# Fitting a nanobody to a polar site on SfnF

A surface of charged side chains and exposed backbone is hard to grip, because a binder must replace the hydrogen bonds those groups make with water. This site on SfnF, an NADH-dependent FMN reductase from Pseudomonas putida, posed that problem, with acidic and basic residues scattered around a few hydrophobic ones.

Target sequence: MNTSVIRVVVVSGSLRAPSRTHGLLQALVEKLQARLSNLDVHWVRIAELCSALSGSLERDTASADLQLHLQAIEQADLLLVGSPVYRASYTGLFKHLFDLVDHQSLRGVPVVLAATGGSERHALMIDHQLRPLFAFFQAHTLPYGLYASVEAFDQHHLVEPAQFERIERVLDTVSAFFQIPVASAA

Starting nanobody: QVQLQESGGGLVQPGGSLRLSCAASGFTISDHRMYWVRQAPEKGLEWVSVIMRLGIPAYYADSVKGRFTVSRDNAKNTLYLQMNSLKPEDAAQYYCAKLGTGSSSSGLDVRGQGTQVTVSS

All structures here were computed, so every effect on binding is a prediction rather than a measurement. Numbering is sequential along each chain, and residues belong to the nanobody unless labelled as the target's.

At the start, Arg33 in CDR1 hydrogen-bonded to target backbone. CDR2 supplied a salt bridge through Arg53 and hydrophobic packing through Leu54, while CDR3 met target Asp102 and Ser105. This design served as the first running best.

## 1. Positions 56, 99 and 103

Changing Ile56 to Tyr, Leu99 to Arg and Ser103 to His left the modelled interaction about as strong as before. In CDR3, Arg99 added a salt bridge to target Asp102, and His103 settled against target Arg59, Asp60 and Gln67, which serine had only grazed. In CDR2, however, Tyr56 lost isoleucine's packing and backbone hydrogen bond with target Phe177. Gains and losses may have cancelled, and the mutant was not kept.

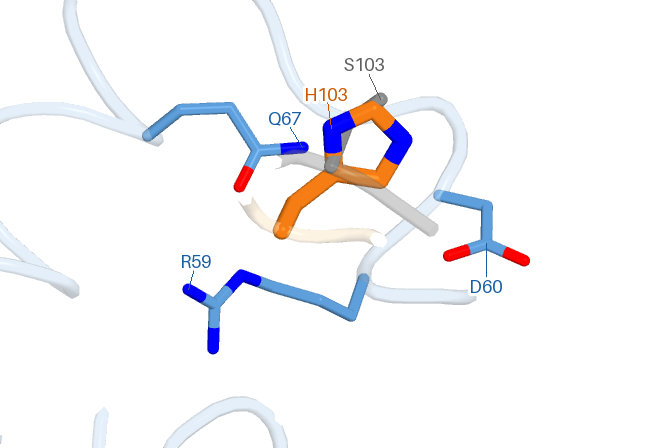
Ser103 to His beside target Arg59, Asp60 and Gln67, with the old side chain gray, the new one orange and target residues blue. Only one of the repeated predictions is pictured each time, with dashes for its possible hydrogen bonds; the discussion ignores those that don't recur across predictions.

## 2. Positions 35, 54 and 103

With Tyr35 to Glu, Leu54 to His and Ser103 to Tyr, the modelled interaction got weaker. Glu35 in CDR1 formed a salt bridge with target Arg107, while Tyr103 found no lasting partner. His54 still lay against target Ile6 and Phe178 and added a hydrogen bond to the backbone of target Val5. A polar ring may suit those hydrophobic neighbours less than leucine, though its effect was not isolated.

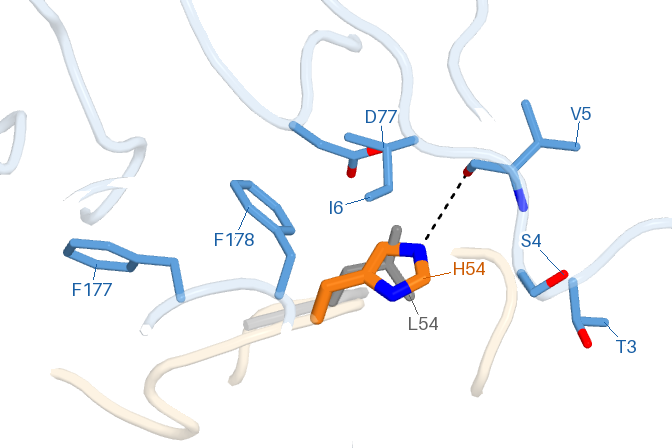
Leu54 to His among target Ser4, Val5, Ile6 and Phe178.

## 3. Positions 35, 50 and 53

Tyr35 to Asp, Val50 to Trp and Arg53 to His made the modelled interaction far weaker. The nanobody could no longer be placed reliably, so only the old contacts offered clues. Arg53 had paired with target Asp77 and hydrogen-bonded to the backbone of target Val5. Histidine, shorter and mostly neutral, would struggle to do both, and tryptophan may have crowded the base of CDR2.

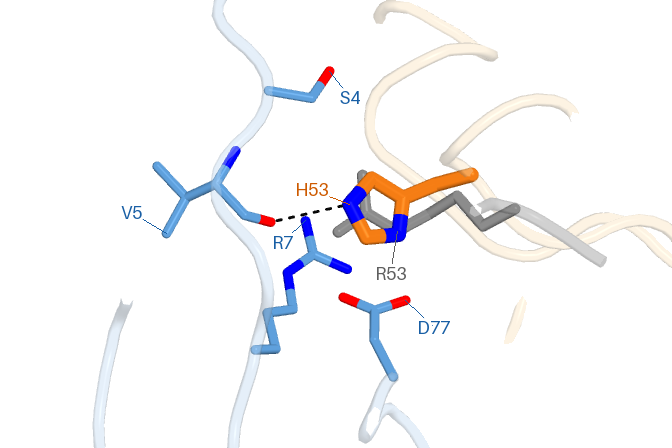
Arg53 to His near target Ser4, Val5, Arg7 and Asp77.

## 4. Positions 33, 53 and 59

A much weaker modelled interaction followed Arg33 to Leu, Arg53 to Asn and Tyr59 to Glu. No dependable binding geometry emerged. Leucine's side chain could not replace the hydrogen bonds from Arg33 to the backbone of target Glu74, Ala76 and Ser105. The mutant also removed the charge facing target Asp77 and the CDR2 ring resting on target Gly108, so several losses probably contributed.

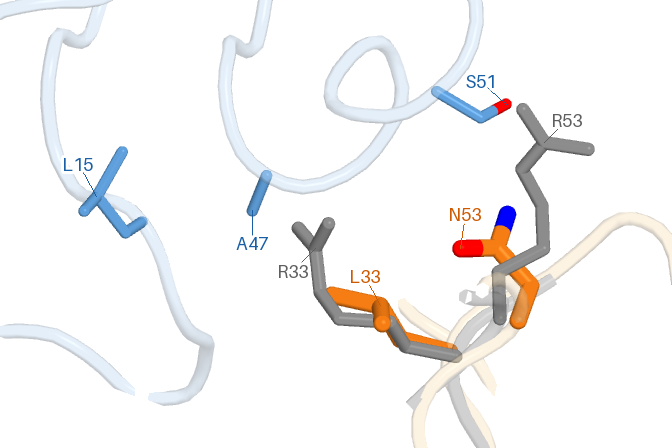
Arg33 to Leu and Arg53 to Asn, with the old binder overlaid on the new pose near target Leu15, Ala47 and Ser51.

## 5. Position 104

Ser104 to Asn made no appreciable difference to the modelled interaction. This CDR3 serine had brushed target Asp60, and asparagine rested against it more fully without forming a hydrogen bond. Simply touching a polar residue seemed to offer little, and the starting design remained the running best.

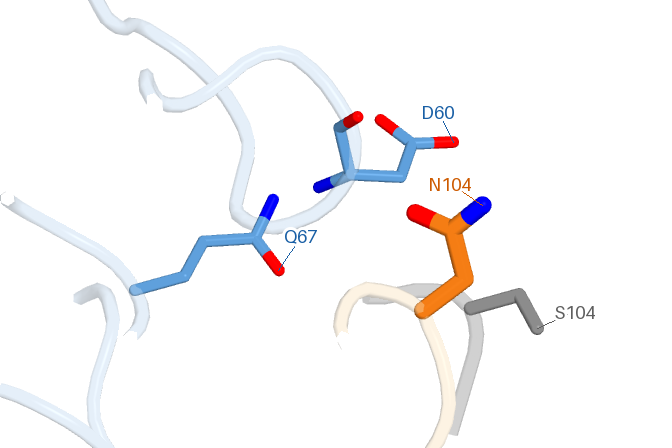
Ser104 to Asn beside target Asp60 and Gln67.

## 6. Positions 52, 102 and 107

Combining Met52 to His, Gly102 to Tyr and Gly107 to Thr weakened the modelled interaction. In CDR2, His52 traded methionine's packing against target Gly108 for a hydrogen bond to the backbone of target Arg107. In CDR3, Tyr102 reached target Arg59 and Asp102, and Thr107 also lay against that aspartate. Meanwhile, Tyr59 lost its hydrogen bond to target His140. Replacing glycines may have strained the loop, offsetting the added contacts.

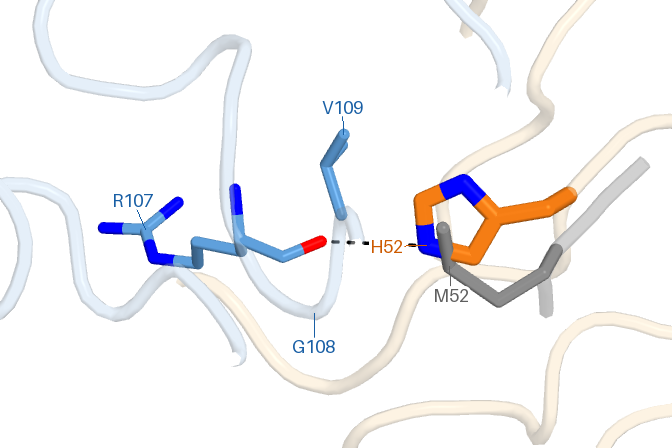
Met52 to His beside target Arg107, Gly108 and Val109.

## 7. Positions 31, 32 and 99

After Asp31 to Glu, His32 to Phe and Leu99 to Pro, the modelled interaction was far weaker. The complex was too uncertain to interpret. The original CDR1 residues had made little contact, whereas Leu99 had leaned on target Ser105. Proline restricts the backbone and removes its amide hydrogen, so a distorted CDR3 was one possible cause.

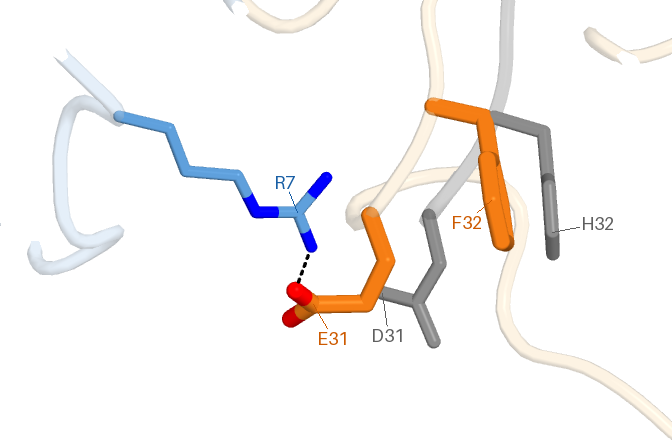
Asp31 to Glu and His32 to Phe near target Arg7.

## 8. Position 53

On its own, Arg53 to Asn weakened the modelled interaction greatly. This single substitution was enough to leave the nanobody without a credible placement. Arginine had sat close to the like-charged target Arg7, yet its salt bridge to target Asp77 and hydrogen bond to target Val5 apparently outweighed any repulsion. Asparagine offered neither the charge nor the reach.

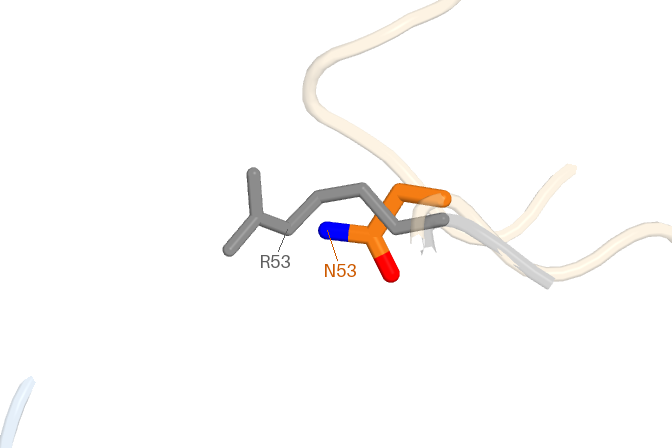
Arg53 to Asn, with the old binder overlaid on the new pose and no target residue near enough to draw.

## 9. Positions 33, 55 and 107

The mutant carrying Arg33 to Leu, Gly55 to Phe and Gly107 to Tyr had a far weaker modelled interaction. Its position on the target was unresolved. Besides removing the donors of Arg33, it put bulky rings where Gly55 and Gly107 had made backbone hydrogen bonds to target Phe177 and Asp102, respectively. Such close approaches may leave little room.

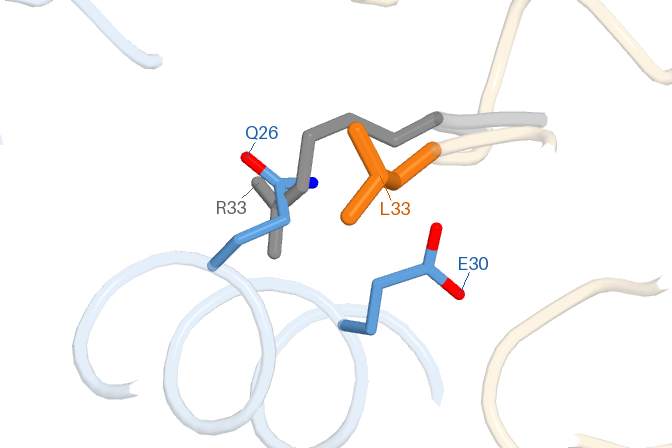
Arg33 to Leu, with the old binder overlaid on the new pose near target Gln26 and Glu30.

## 10. Position 106

Ser106 to His made the modelled interaction stronger. The CDR3 serine had scarcely reached target Asp102, whereas histidine lay against Arg59 in a target helix. A flat ring can pack well along arginine, which plausibly explained the gain. This mutant became the running best.

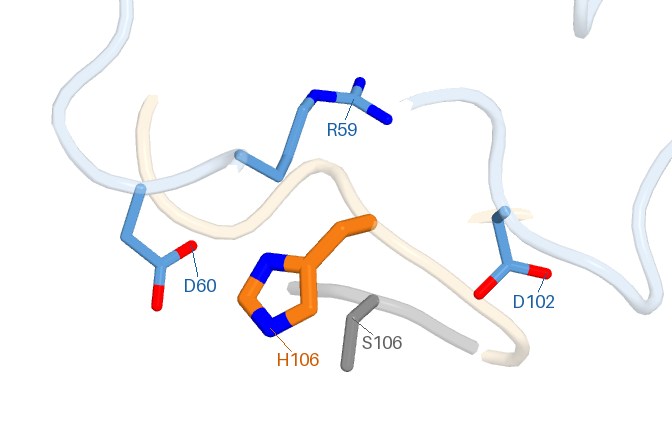
Ser106 to His beside target Arg59, Asp60 and Asp102.

## 11. Positions 33, 53 and 99

On that background, Arg33 to Val, Arg53 to Gln and Leu99 to Gln sharply weakened the modelled interaction. No trustworthy arrangement was found. Valine's side chain could not donate hydrogen bonds to the target backbone, and Gln53 could not form a salt bridge with target Asp77. His106 evidently could not compensate.

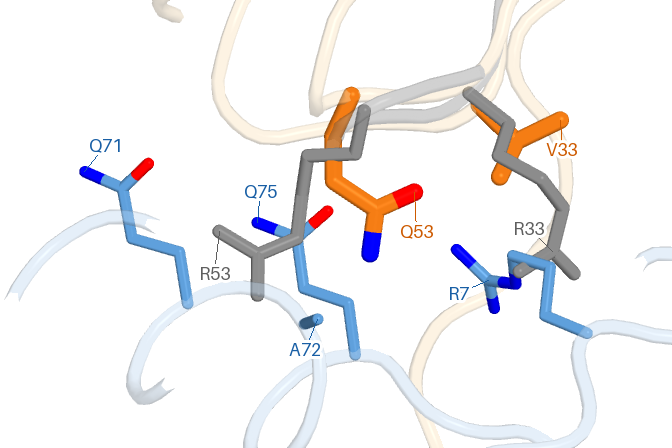
Arg53 to Gln and Arg33 to Val, with the old binder overlaid on the new pose near target Arg7, Gln71, Ala72 and Gln75.

## 12. Positions 31, 33 and 56

With Asp31 to Glu, Arg33 to Lys and Ile56 to Asn, the modelled interaction grew stronger. Glu31 preserved a backbone hydrogen bond to target Arg7. Lys33 still bonded to the backbone of target Glu74 and Ser105, though not Ala76, suggesting that another positive donor could serve here.

Tyr35 gained a hydrogen bond to the backbone of target Gln104, but Asn56 let go of target Phe177 and Tyr59 lost its bond to target His140. These contacts did not readily explain the improvement. All three substitutions entered the running best together.

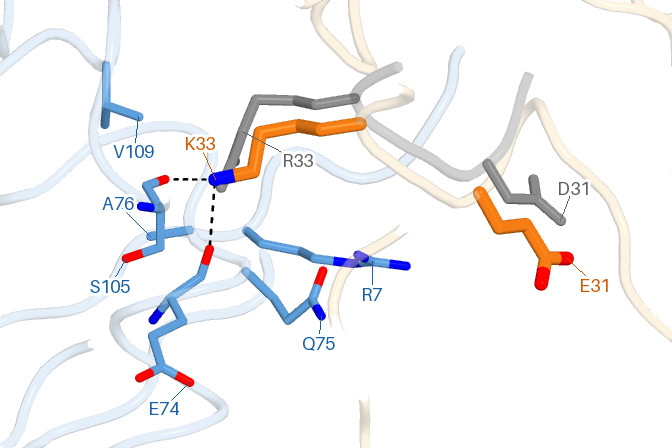
Arg33 to Lys and Asp31 to Glu near target Arg7, Glu74, Ala76 and Ser105.

## 13. Positions 29, 31 and 106

Ile29 to Phe, Glu31 to Asp and His106 to Ser left the modelled interaction much weaker. The new contacts could not be read with confidence. Reverting His106 removed a ring that had packed against target Arg59 and, by now, hydrogen-bonded to target Asp60. Yet the starting design had docked with both Asp31 and Ser106, so Phe29 may also have disturbed the shape of CDR1.

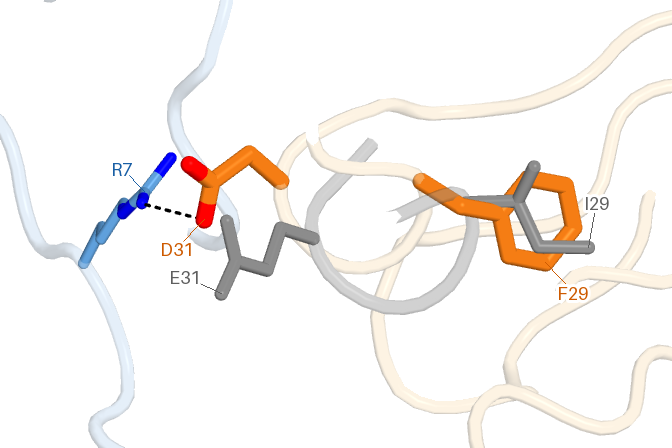
Glu31 to Asp and Ile29 to Phe near target Arg7.

## 14. Position 106

Changing His106 to Trp left the modelled interaction essentially level. Tryptophan kept the packing against target Arg59 and extended it to target Asp102, but gave up the hydrogen bond to target Asp60. Tyr35 also lost its bond to target Gln104. Broader packing seemed to balance the polar losses, and histidine stayed.

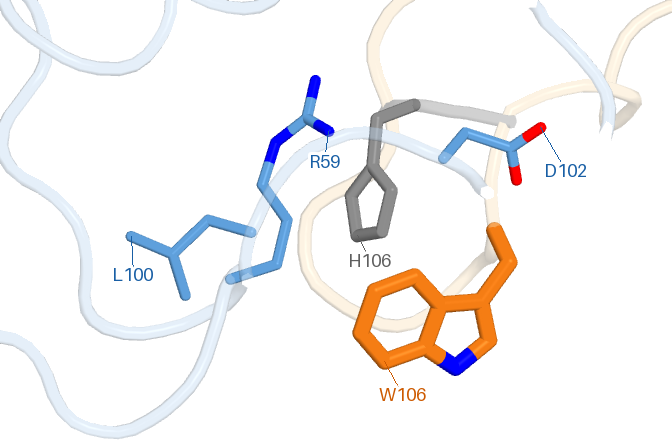
His106 to Trp, with the old binder overlaid on the new pose near target Arg59, Leu100 and Asp102.

## 15. Positions 35, 50 and 53

Together, Tyr35 to Thr, Val50 to Glu and Arg53 to Asp weakened the modelled interaction severely. The mutant had no well-defined docking position. In the old geometry, Asp53 would have faced target Asp77 with a like charge, and Thr35 was probably too short to reach target Gln104.

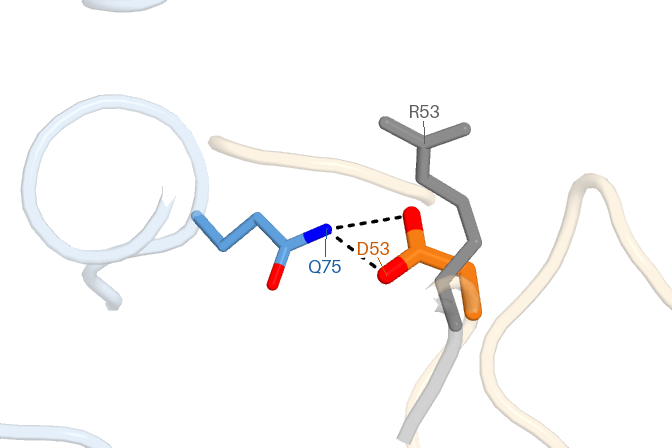
Arg53 to Asp, with the old binder overlaid on the new pose near target Gln75.

## 16. Positions 28, 29 and 57

Thr28 to Gln, Ile29 to Leu and Pro57 to Gly strengthened the modelled interaction. Neither the CDR1 pair nor position 57 in CDR2 held a steady target contact before or after. Neighbouring Asn56, however, gained a hydrogen bond to the backbone of target Phe177. Glycine may have let CDR2 settle closer, although no substitution was tested alone. All three were kept.

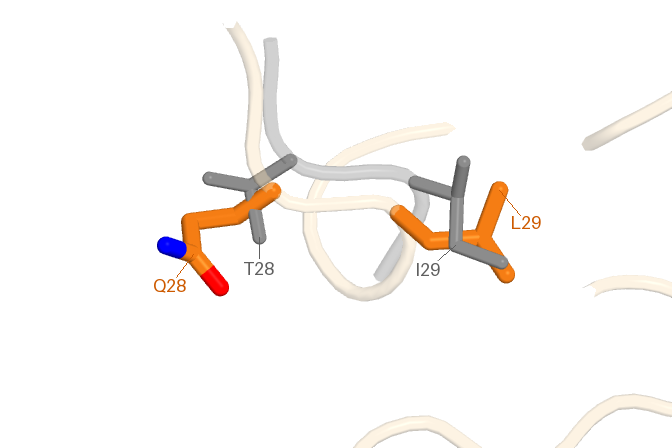
Thr28 to Gln and Ile29 to Leu, with no target residue near enough to draw.

## What this target wants from a binder

Mutant 16 was the best overall, with a modelled interaction far stronger than at the start and a confidently predicted interface. Its new residues were Gln28, Leu29, Glu31, Lys33, Asn56, Gly57 and His106.

Final nanobody: QVQLQESGGGLVQPGGSLRLSCAASGFQLSEHKMYWVRQAPEKGLEWVSVIMRLGNGAYYADSVKGRFTVSRDNAKNTLYLQMNSLKPEDAAQYYCAKLGTGSSSHGLDVRGQGTQVTVSS

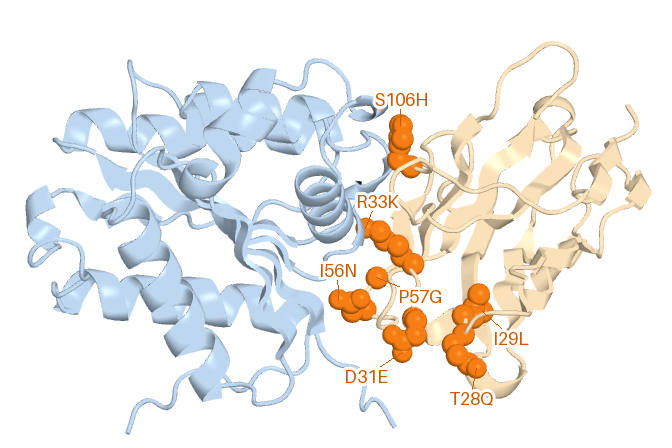
The final complex, with the target pale blue, the binder pale orange and side chains that differ from the start as orange spheres.

The predictions favored long, positive donors: Arg53 against target Asp77, and lysine or arginine at 33 against the backbone of target Glu74 and Ser105. They also favored a ring at 106 beside target Arg59, where histidine and tryptophan did about equally well.

Around these, the best model placed hydrophobic Leu54 against target Ile6 and Phe178, paired Glu31 with target Arg7, and used Tyr35, Asn56 and Tyr59 to hydrogen-bond to target backbone.

The predictions argued most clearly against replacing Arg53 with a neutral or acidic residue. Hydrophobic residues at 33, proline at 99 and larger residues in place of interface glycines also looked unfavorable, though only combined substitutions supported those cautions.